The binder, a nanobody, covers a patch on a DUF3846 domain-containing protein from Marinobacter. The patch is mostly loops, with a short helix and a little strand, and mixes hydrophobic and charged side chains.

Target: MTNPERTAILIDPAKRTVTEVPYDGTSARFKELTGSERMEATPVINAGPGGRLDEEGFYIEGENLFEGYQYDDSILYDGDALFEHFSFFRFPLYPELVAGPVLIAGVDQDGKSCAPGITAADLQKHITWLGMSPA

Starting nanobody: QVQLQESGGGLVQSGGSLRLSCAASRNISGFEGFGWYRQAPGNQRELVASILSSGRTRYVDSVKGRFTISRDIAENTVYLQMNSLNPEDTAVYYCKGILLEGYVVDMYWGKGTQVTVSS

Folding the sequences together gives this model.
């Protein structure tokens, strides 16, 4: 019996979409879904507005846009994407500009991928899609 | 409006060191990140090191342990310390800055500085 908890949320800034996708937890499937050559993971940071850091490395004081968010989700991303992609977004779960597609996936007690606690609909409400200047 | 200017290139013997500087015309703490790229003749420009606004750094494998990217906010300058240089490091090195203004990402490039490593 395939468990629907084997999903992730794909954020695609080129298409400006936030969609649930089947995800088996492998780097191969991540690369297939995102077109990326590398996969890294970082815990979702329940950050304040804009996801920016002050000069001492603390989040800028302000309201947490995901108030009550307590899930142990991770961002799966390509660590070089900011320098290799041309589509961008920001959201409060990560303090830096995000480039190219990423996955949001939950992490269970065994460190395995599972469905994220956040929903695609809730996540989409807080994404700021960004443009790029013509070259 | 934003200008990046590299300096510090030159000729160096194999095993030597150089420090490249990328001076910005604007406060570097406002940038999303900076990258050092290099391009040898006939090759594509490749990213070699990067630093994000958070201070996180990344390196390609061929330069790990030899190159260090850093920044000095007071001097408005990003550095690339290059140690244990070999002839394969010979290239024009470029600084790239990534700036978010409002809802638009701007990318700025310096004009490059030549690094030549003799055997």
């Amino acid at each position: 019996m395939t468990n629907p908890e084997r999903t992730a949320i794909l954020i695609d800034p080129a298409k400006r979409t936030v969609t649930e996708v089947p995800y088996d937890g492998t780097s191969a499937r991540f690369k297939e879904l995102t077109g990326s050559e590398r996969m890294e993971a970082t815990p979702v940071i329940n950050a304040g507005p804009g996801g920016r850091l002050d000069e001492e490395g603390f989040y800028i004081e302000g309201e947490n846009l995901f108030e009550g968010y307590q899930y142990d989700d991770s961002i799966l991303y390509d660590g070089d994407a900011l320098f290799e992609h041309f589509s961008f977004f920001r959201f409060p779960l990560y303090p830096e500009l995000v480039a190219g597609p990423v996955l949001i996936a939950g992490v269970d007690q065994d460190g395995k991928s599972c469905a994220p606690g956040i929903t695609a609909a809730d996540l989409q409400k807080h994404i700021t899609w960004l443009g790029m200047s013509p070259a | 409006q934003v200008q990046l200017q590299e300096s510090g290139g030159g000729l160096v013997q194999s095993g030597g060191s150089l420090r490249l500087s990328c001076a910005a015309s604007r406060n570097i703490s406002g940038f999303e990140g900076f990258g050092w790229y290099r391009q040898a003749p006939g090759n594509q420009r490749e990213l070699v090191a990067s630093i994000l606004s958070s201070g996180r750094t990344r390196y390609v494998d061929s330069v790990k342990g030899r190159f260090t990217i850093s920044r000095d906010i007071a001097e408005n300058t990003v550095y690339l310390q290059m140690n244990s240089l070999n002839p394969e490091d010979t290239a024009v090195y470029y600084c790239k800055g990534i700036l978010l203004e409002g809802y638009v990402v701007d990318m700025y490039w310096g004009k490059g500085t030549q690094v030549t490593v003799s055997s």

All structures and outcomes here are model predictions, not experimental results. Numbering runs sequentially along each chain, without antibody conventions. Mutations are always in the nanobody, and each candidate is built on and compared with the template, the best design so far.

Problem: What does V105S in CDR3 do?

Solution: Predicted binding is greatly reduced. Val105 packs against target Phe88, Leu97 and Leu130, and its backbone hydrogen-bonds to target Gly131 and Ser133. The candidate has no reliable pose, probably because small, polar serine cannot fill this hydrophobic site.

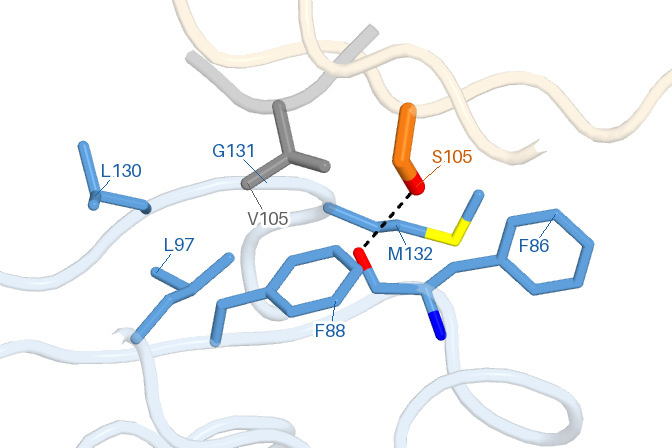
V105S (old side chain gray, new orange) among target Phe88, Leu97 and Leu130 (blue). The close-ups each come from a single predicted structure, whose polar contacts are dashed; a bond that most other predictions lack is treated as absent in the text.

Problem: How does I98F+Y103E in CDR3 fare?

Solution: A weaker binder is expected. Phe98 keeps isoleucine's contacts with target Leu82 and Phe83 and reaches target Phe88, which the binder's Met107 stops touching. Glu103 retains tyrosine's packing on target Thr128 and Leu130 and its backbone bond to target Gly131. Either mutation could be responsible.

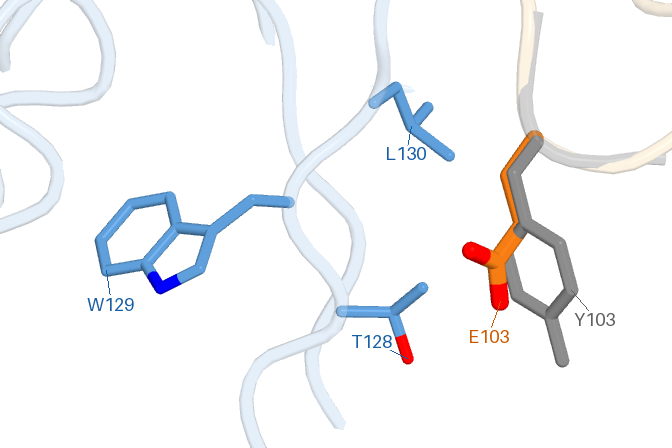
Y103E beside target Thr128, Trp129 and Leu130.

Problem: What follows from S50G+I98P, in CDR2 and CDR3?

Solution: The candidate is far inferior by the score. Ser50 and Ile98 both rest on target Phe83, and no dependable pose remains without them. Glycine removes a side chain and proline constrains the backbone, so both may disturb that packing.

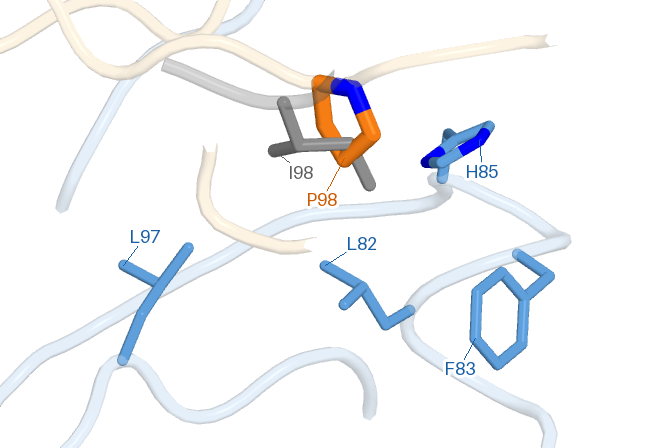
I98P near target Leu82 and Phe83.

Problem: What about G35H+R58T, in CDR1 and CDR2?

Solution: Predicted binding falls sharply, and the pose is uncertain. Arg58 forms salt bridges with target Glu40 and Asp80, which short, neutral threonine cannot make. Gly35 only grazes target Phe83, but histidine may not fit there. The effects cannot be separated.

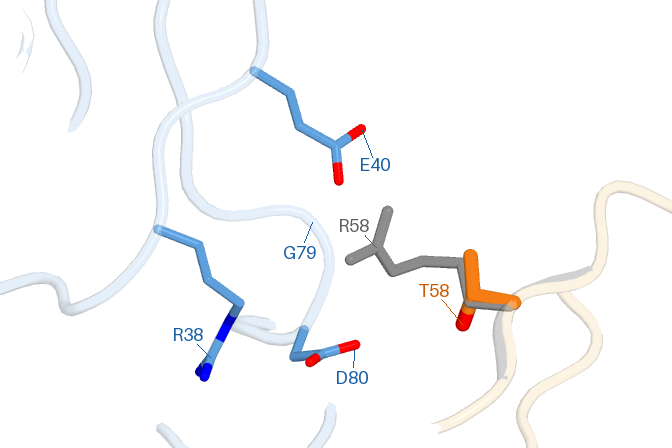
R58T, overlaid on the template's pose, near target Arg38, Glu40 and Asp80.

Problem: Does S54N in CDR2 matter?

Solution: Predicted binding is essentially unchanged, and the template stays. Ser54 hydrogen-bonds to target Glu96, whereas Asn54 only brushes it, suggesting that this bond contributes little.

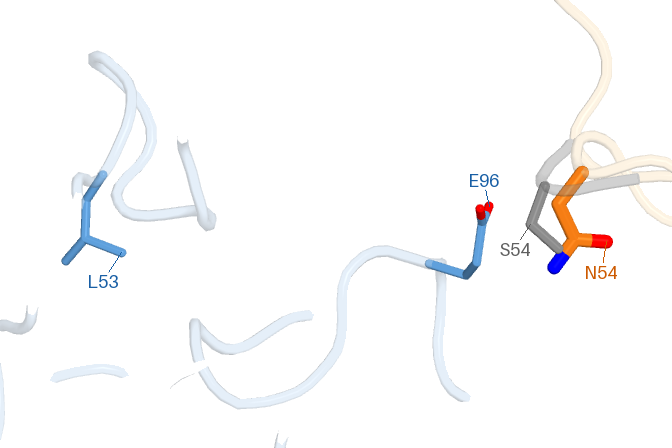
S54N beside target Glu96.

Problem: How does F34P+G35H in CDR1 compare?

Solution: A much weaker binder is expected, with no trustworthy pose. Both original residues have only marginal contact with target Phe83, so the damage may lie in the nanobody's own structure. Histidine at 35 appears again, but is not tested alone.

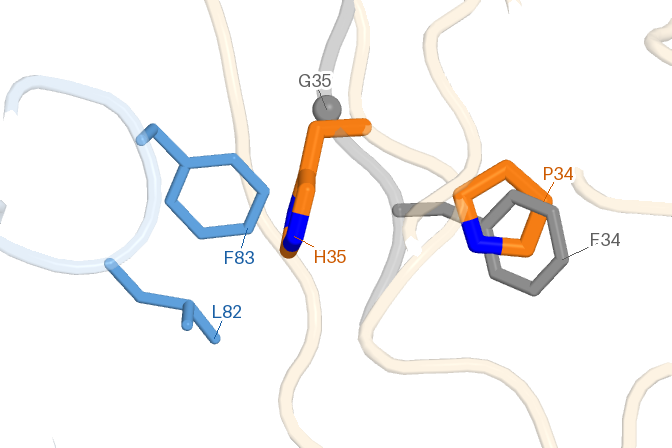
F34P+G35H, overlaid on the template's pose, near target Leu82 and Phe83.

Problem: What comes of F34Y+K96S, in CDR1 and CDR3?

Solution: Predicted binding is reduced. Both positions merely skim target Phe83, before and after. Elsewhere, the binder's Tyr37 gains packing on target Phe83, Leu52 loses it, and Met107 leaves target Phe88, hinting at an indirect effect.

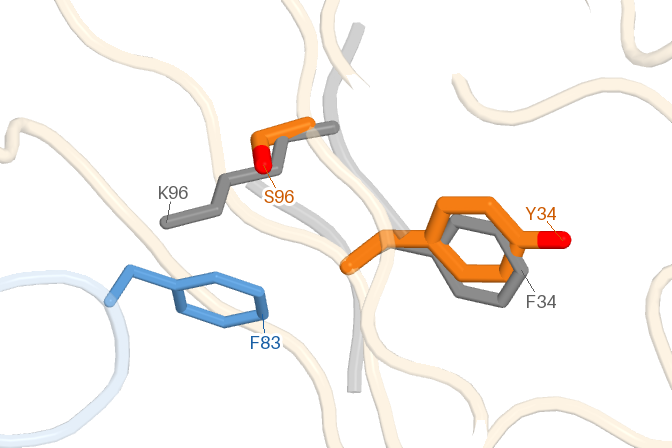
F34Y+K96S near target Phe83.

Problem: What is the effect of I98E in CDR3?

Solution: By the score, it is far inferior. Ile98 lies against target Leu82 and Phe83, while the glutamate candidate finds no reliable pose. Burying a charge against these hydrophobic side chains is probably costly.

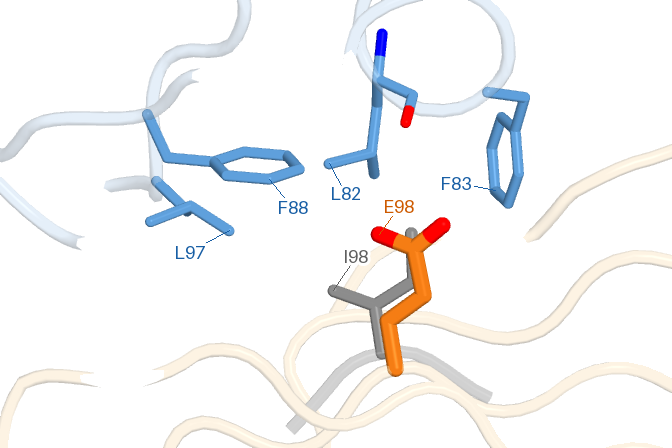
I98E among target Leu82, Phe83, Phe88 and Leu97.

Problem: How does L100Y in CDR3 perform?

Solution: It is expected to be a weaker binder. Leu100 packs on target Leu130. A bulkier aromatic ring may fit less well, though the candidate's pose is too uncertain to show this.

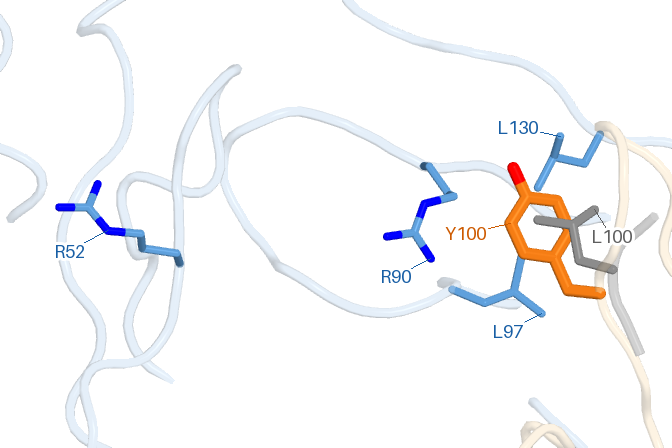
L100Y near target Arg90, Leu97 and Leu130.

Problem: What happens with M107D in CDR3?

Solution: Predicted binding drops. Met107 packs against target Phe86, Phe88 and Met132, whereas Asp107 just grazes the methionine. The binder's Val105 also trades target Leu97 for Met132. A short, charged side chain seems ill suited to this greasy surface.

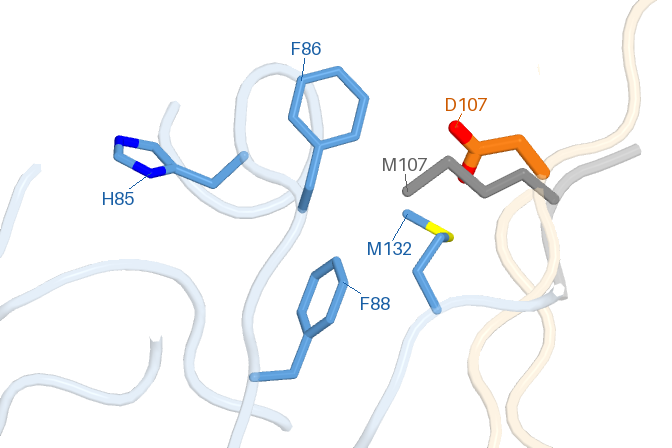
M107D beside target Phe86, Phe88 and Met132.

Problem: Where does G35D+V105P, in CDR1 and CDR3, stand?

Solution: It is far inferior by the score and lacks a dependable pose. Proline has no backbone NH, so it cannot reproduce Val105's hydrogen bonding to the target backbone. Aspartate also adds bulk and charge near target Phe83, and either change could explain the loss.

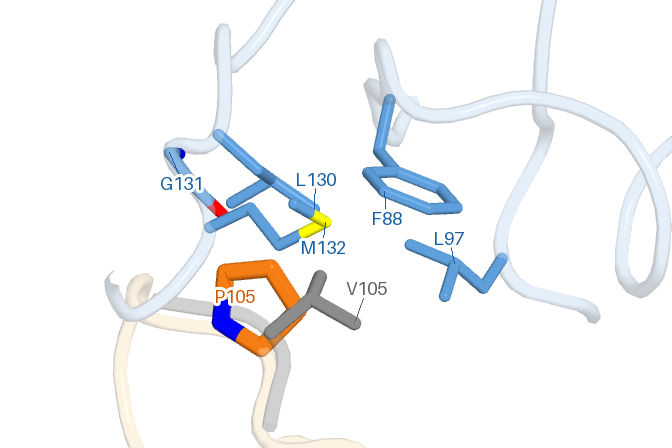
V105P, overlaid on the template's pose, near target Phe88, Leu130 and Gly131.

Problem: What does L100F+V104T in CDR3 bring?

Solution: Predicted binding is reduced. Phe100 still packs on target Leu130, and Thr104 keeps valine's contacts with target Met132 and Ser133, adding a hydrogen bond to the serine. However, the binder's Val105 loses target Leu97, which may outweigh the new bond.

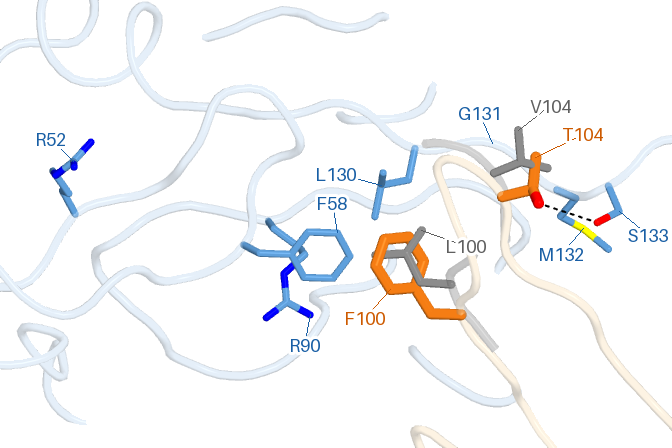
L100F+V104T near target Leu130, Met132 and Ser133.

Problem: How does L52R+M107L, in CDR2 and CDR3, compare?

Solution: A much stronger binder is expected, and it becomes the template. Leu52 packs on target Phe83 and Glu96. Arg52 instead packs on target Leu82, forms a salt bridge with Glu96 and hydrogen-bonds to the backbone of target Leu97. Leu107 keeps target Phe86 and Met132 but loses Phe88. The charge pairing is a plausible cause, although neither mutation is tested alone.

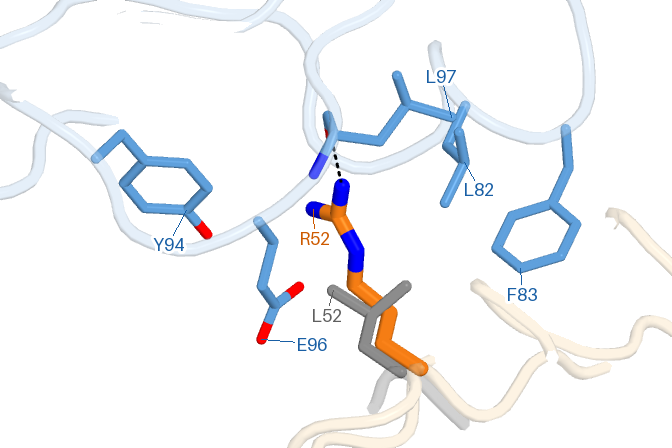
L52R among target Leu82, Glu96 and Leu97.

Problem: What results from R52Y+Y103R, in CDR2 and CDR3?

Solution: The candidate is inferior by the score. Tyr52 packs on target Leu82 and Phe83 and bonds to the backbone of target Gly79, but gives up the salt bridge. The binder's Arg56 also loses its hydrogen bond to target Tyr77. Arg103 preserves tyrosine's contacts, so suspicion falls on position 52, without proof.

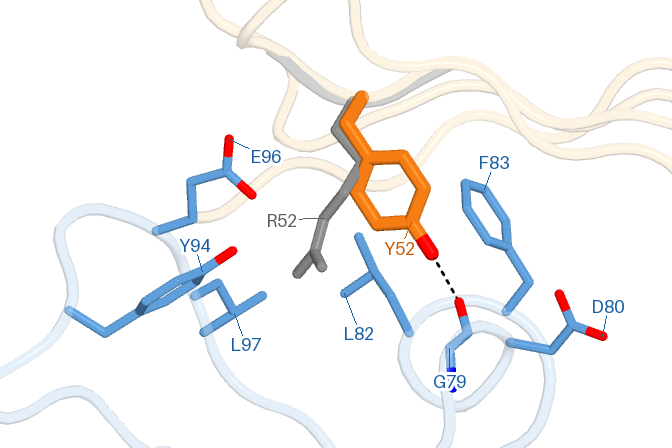
R52Y near target Gly79, Leu82, Phe83 and Glu96.

Problem: What does I98L in CDR3 do?

Solution: Predicted binding is greatly reduced. Leu98 still touches target Leu82 and Phe83 and adds Phe88, so the contacts do not explain the result. Isoleucine's branching close to the backbone may matter, as every replacement tried lacks it.

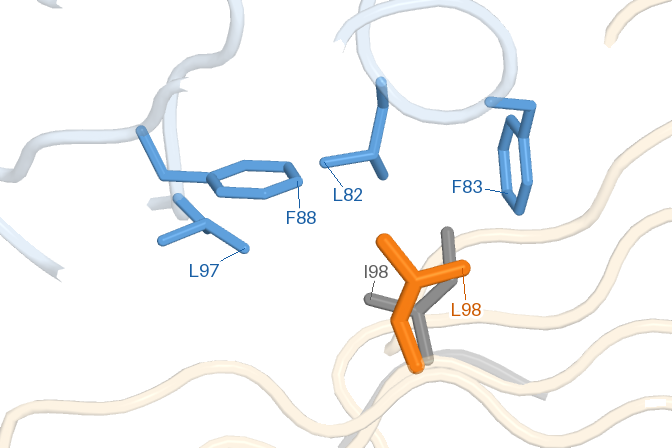
I98L among target Leu82, Phe83 and Phe88.

Problem: What is the effect of E32D in CDR1?

Solution: Predicted binding is improved, and the mutation joins the template. The shorter Asp32 packs on target Leu97 just as Glu32 does, while the binder's Arg52 loses its bond to that residue's backbone. These contacts leave the gain unexplained.

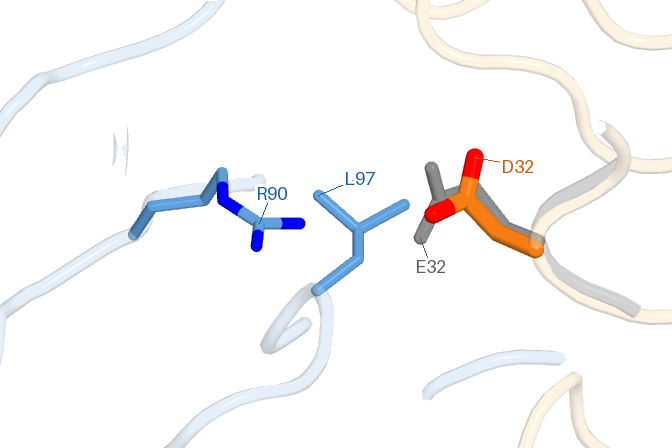
E32D near target Arg90 and Leu97.

Problem: How does I51P in CDR2 fare?

Solution: It is expected to be a much weaker binder, with no reliable pose. Ile51 hardly meets target Phe83, but proline may distort the strand carrying the binder's Ser50 and Arg52.

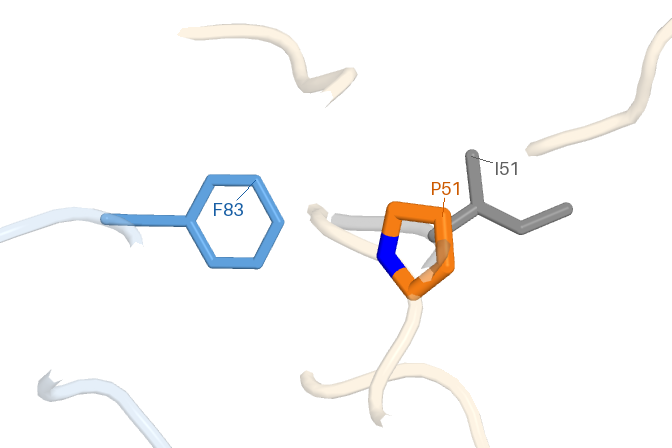
I51P, overlaid on the template's pose, near target Phe83.

Problem: Does G102E in CDR3 matter?

Solution: Predicted binding stays about the same, so the template is kept. Gly102 has no steady target contact and Glu102 only brushes target Leu130, consistent with a position at the interface's edge.

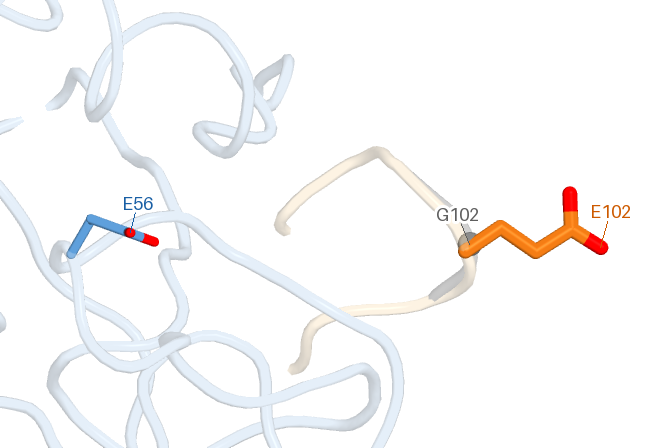
G102E near target Glu56.

The best design carries E32D+L52R+M107L. It is far superior to the starting nanobody by the score, and its interface is predicted with confidence.

Final nanobody: QVQLQESGGGLVQSGGSLRLSCAASRNISGFDGFGWYRQAPGNQRELVASIRSSGRTRYVDSVKGRFTISRDIAENTVYLQMNSLNPEDTAVYYCKGILLEGYVVDLYWGKGTQVTVSS

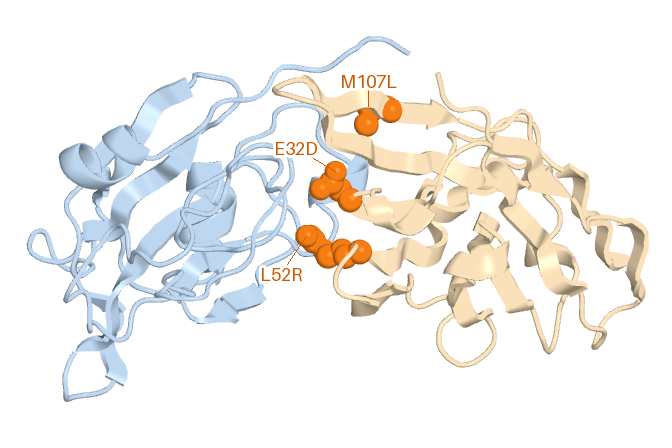
The final complex, with the target pale blue, the binder pale orange and the mutated side chains as orange spheres.

The predictions favor a closely fitted hydrophobic center. The binder's Ile98 sits on target Leu82 and Phe83, and its Val105 on target Phe88, Leu97 and Leu130, within a CDR3 stretch that pairs with the target backbone at Gly131 and Ser133. Leucine appears suitable at binder position 100, against target Leu130, and at 107, against target Phe86 and Met132.

Around this center, the favored design uses Arg52 to meet target Glu96, Arg58 to meet target Glu40 and Asp80, and aspartate rather than glutamate at 32. Binder positions 54 and 102 tolerate the changes tried.

The predictions disfavor polar or charged replacements at 98, 105 and 107, aromatic rings at 100, and even leucine at 98. Every candidate that introduces proline or replaces Gly35 also fares much worse, though mostly alongside another mutation. Extra contacts alone do not ensure stronger predicted binding.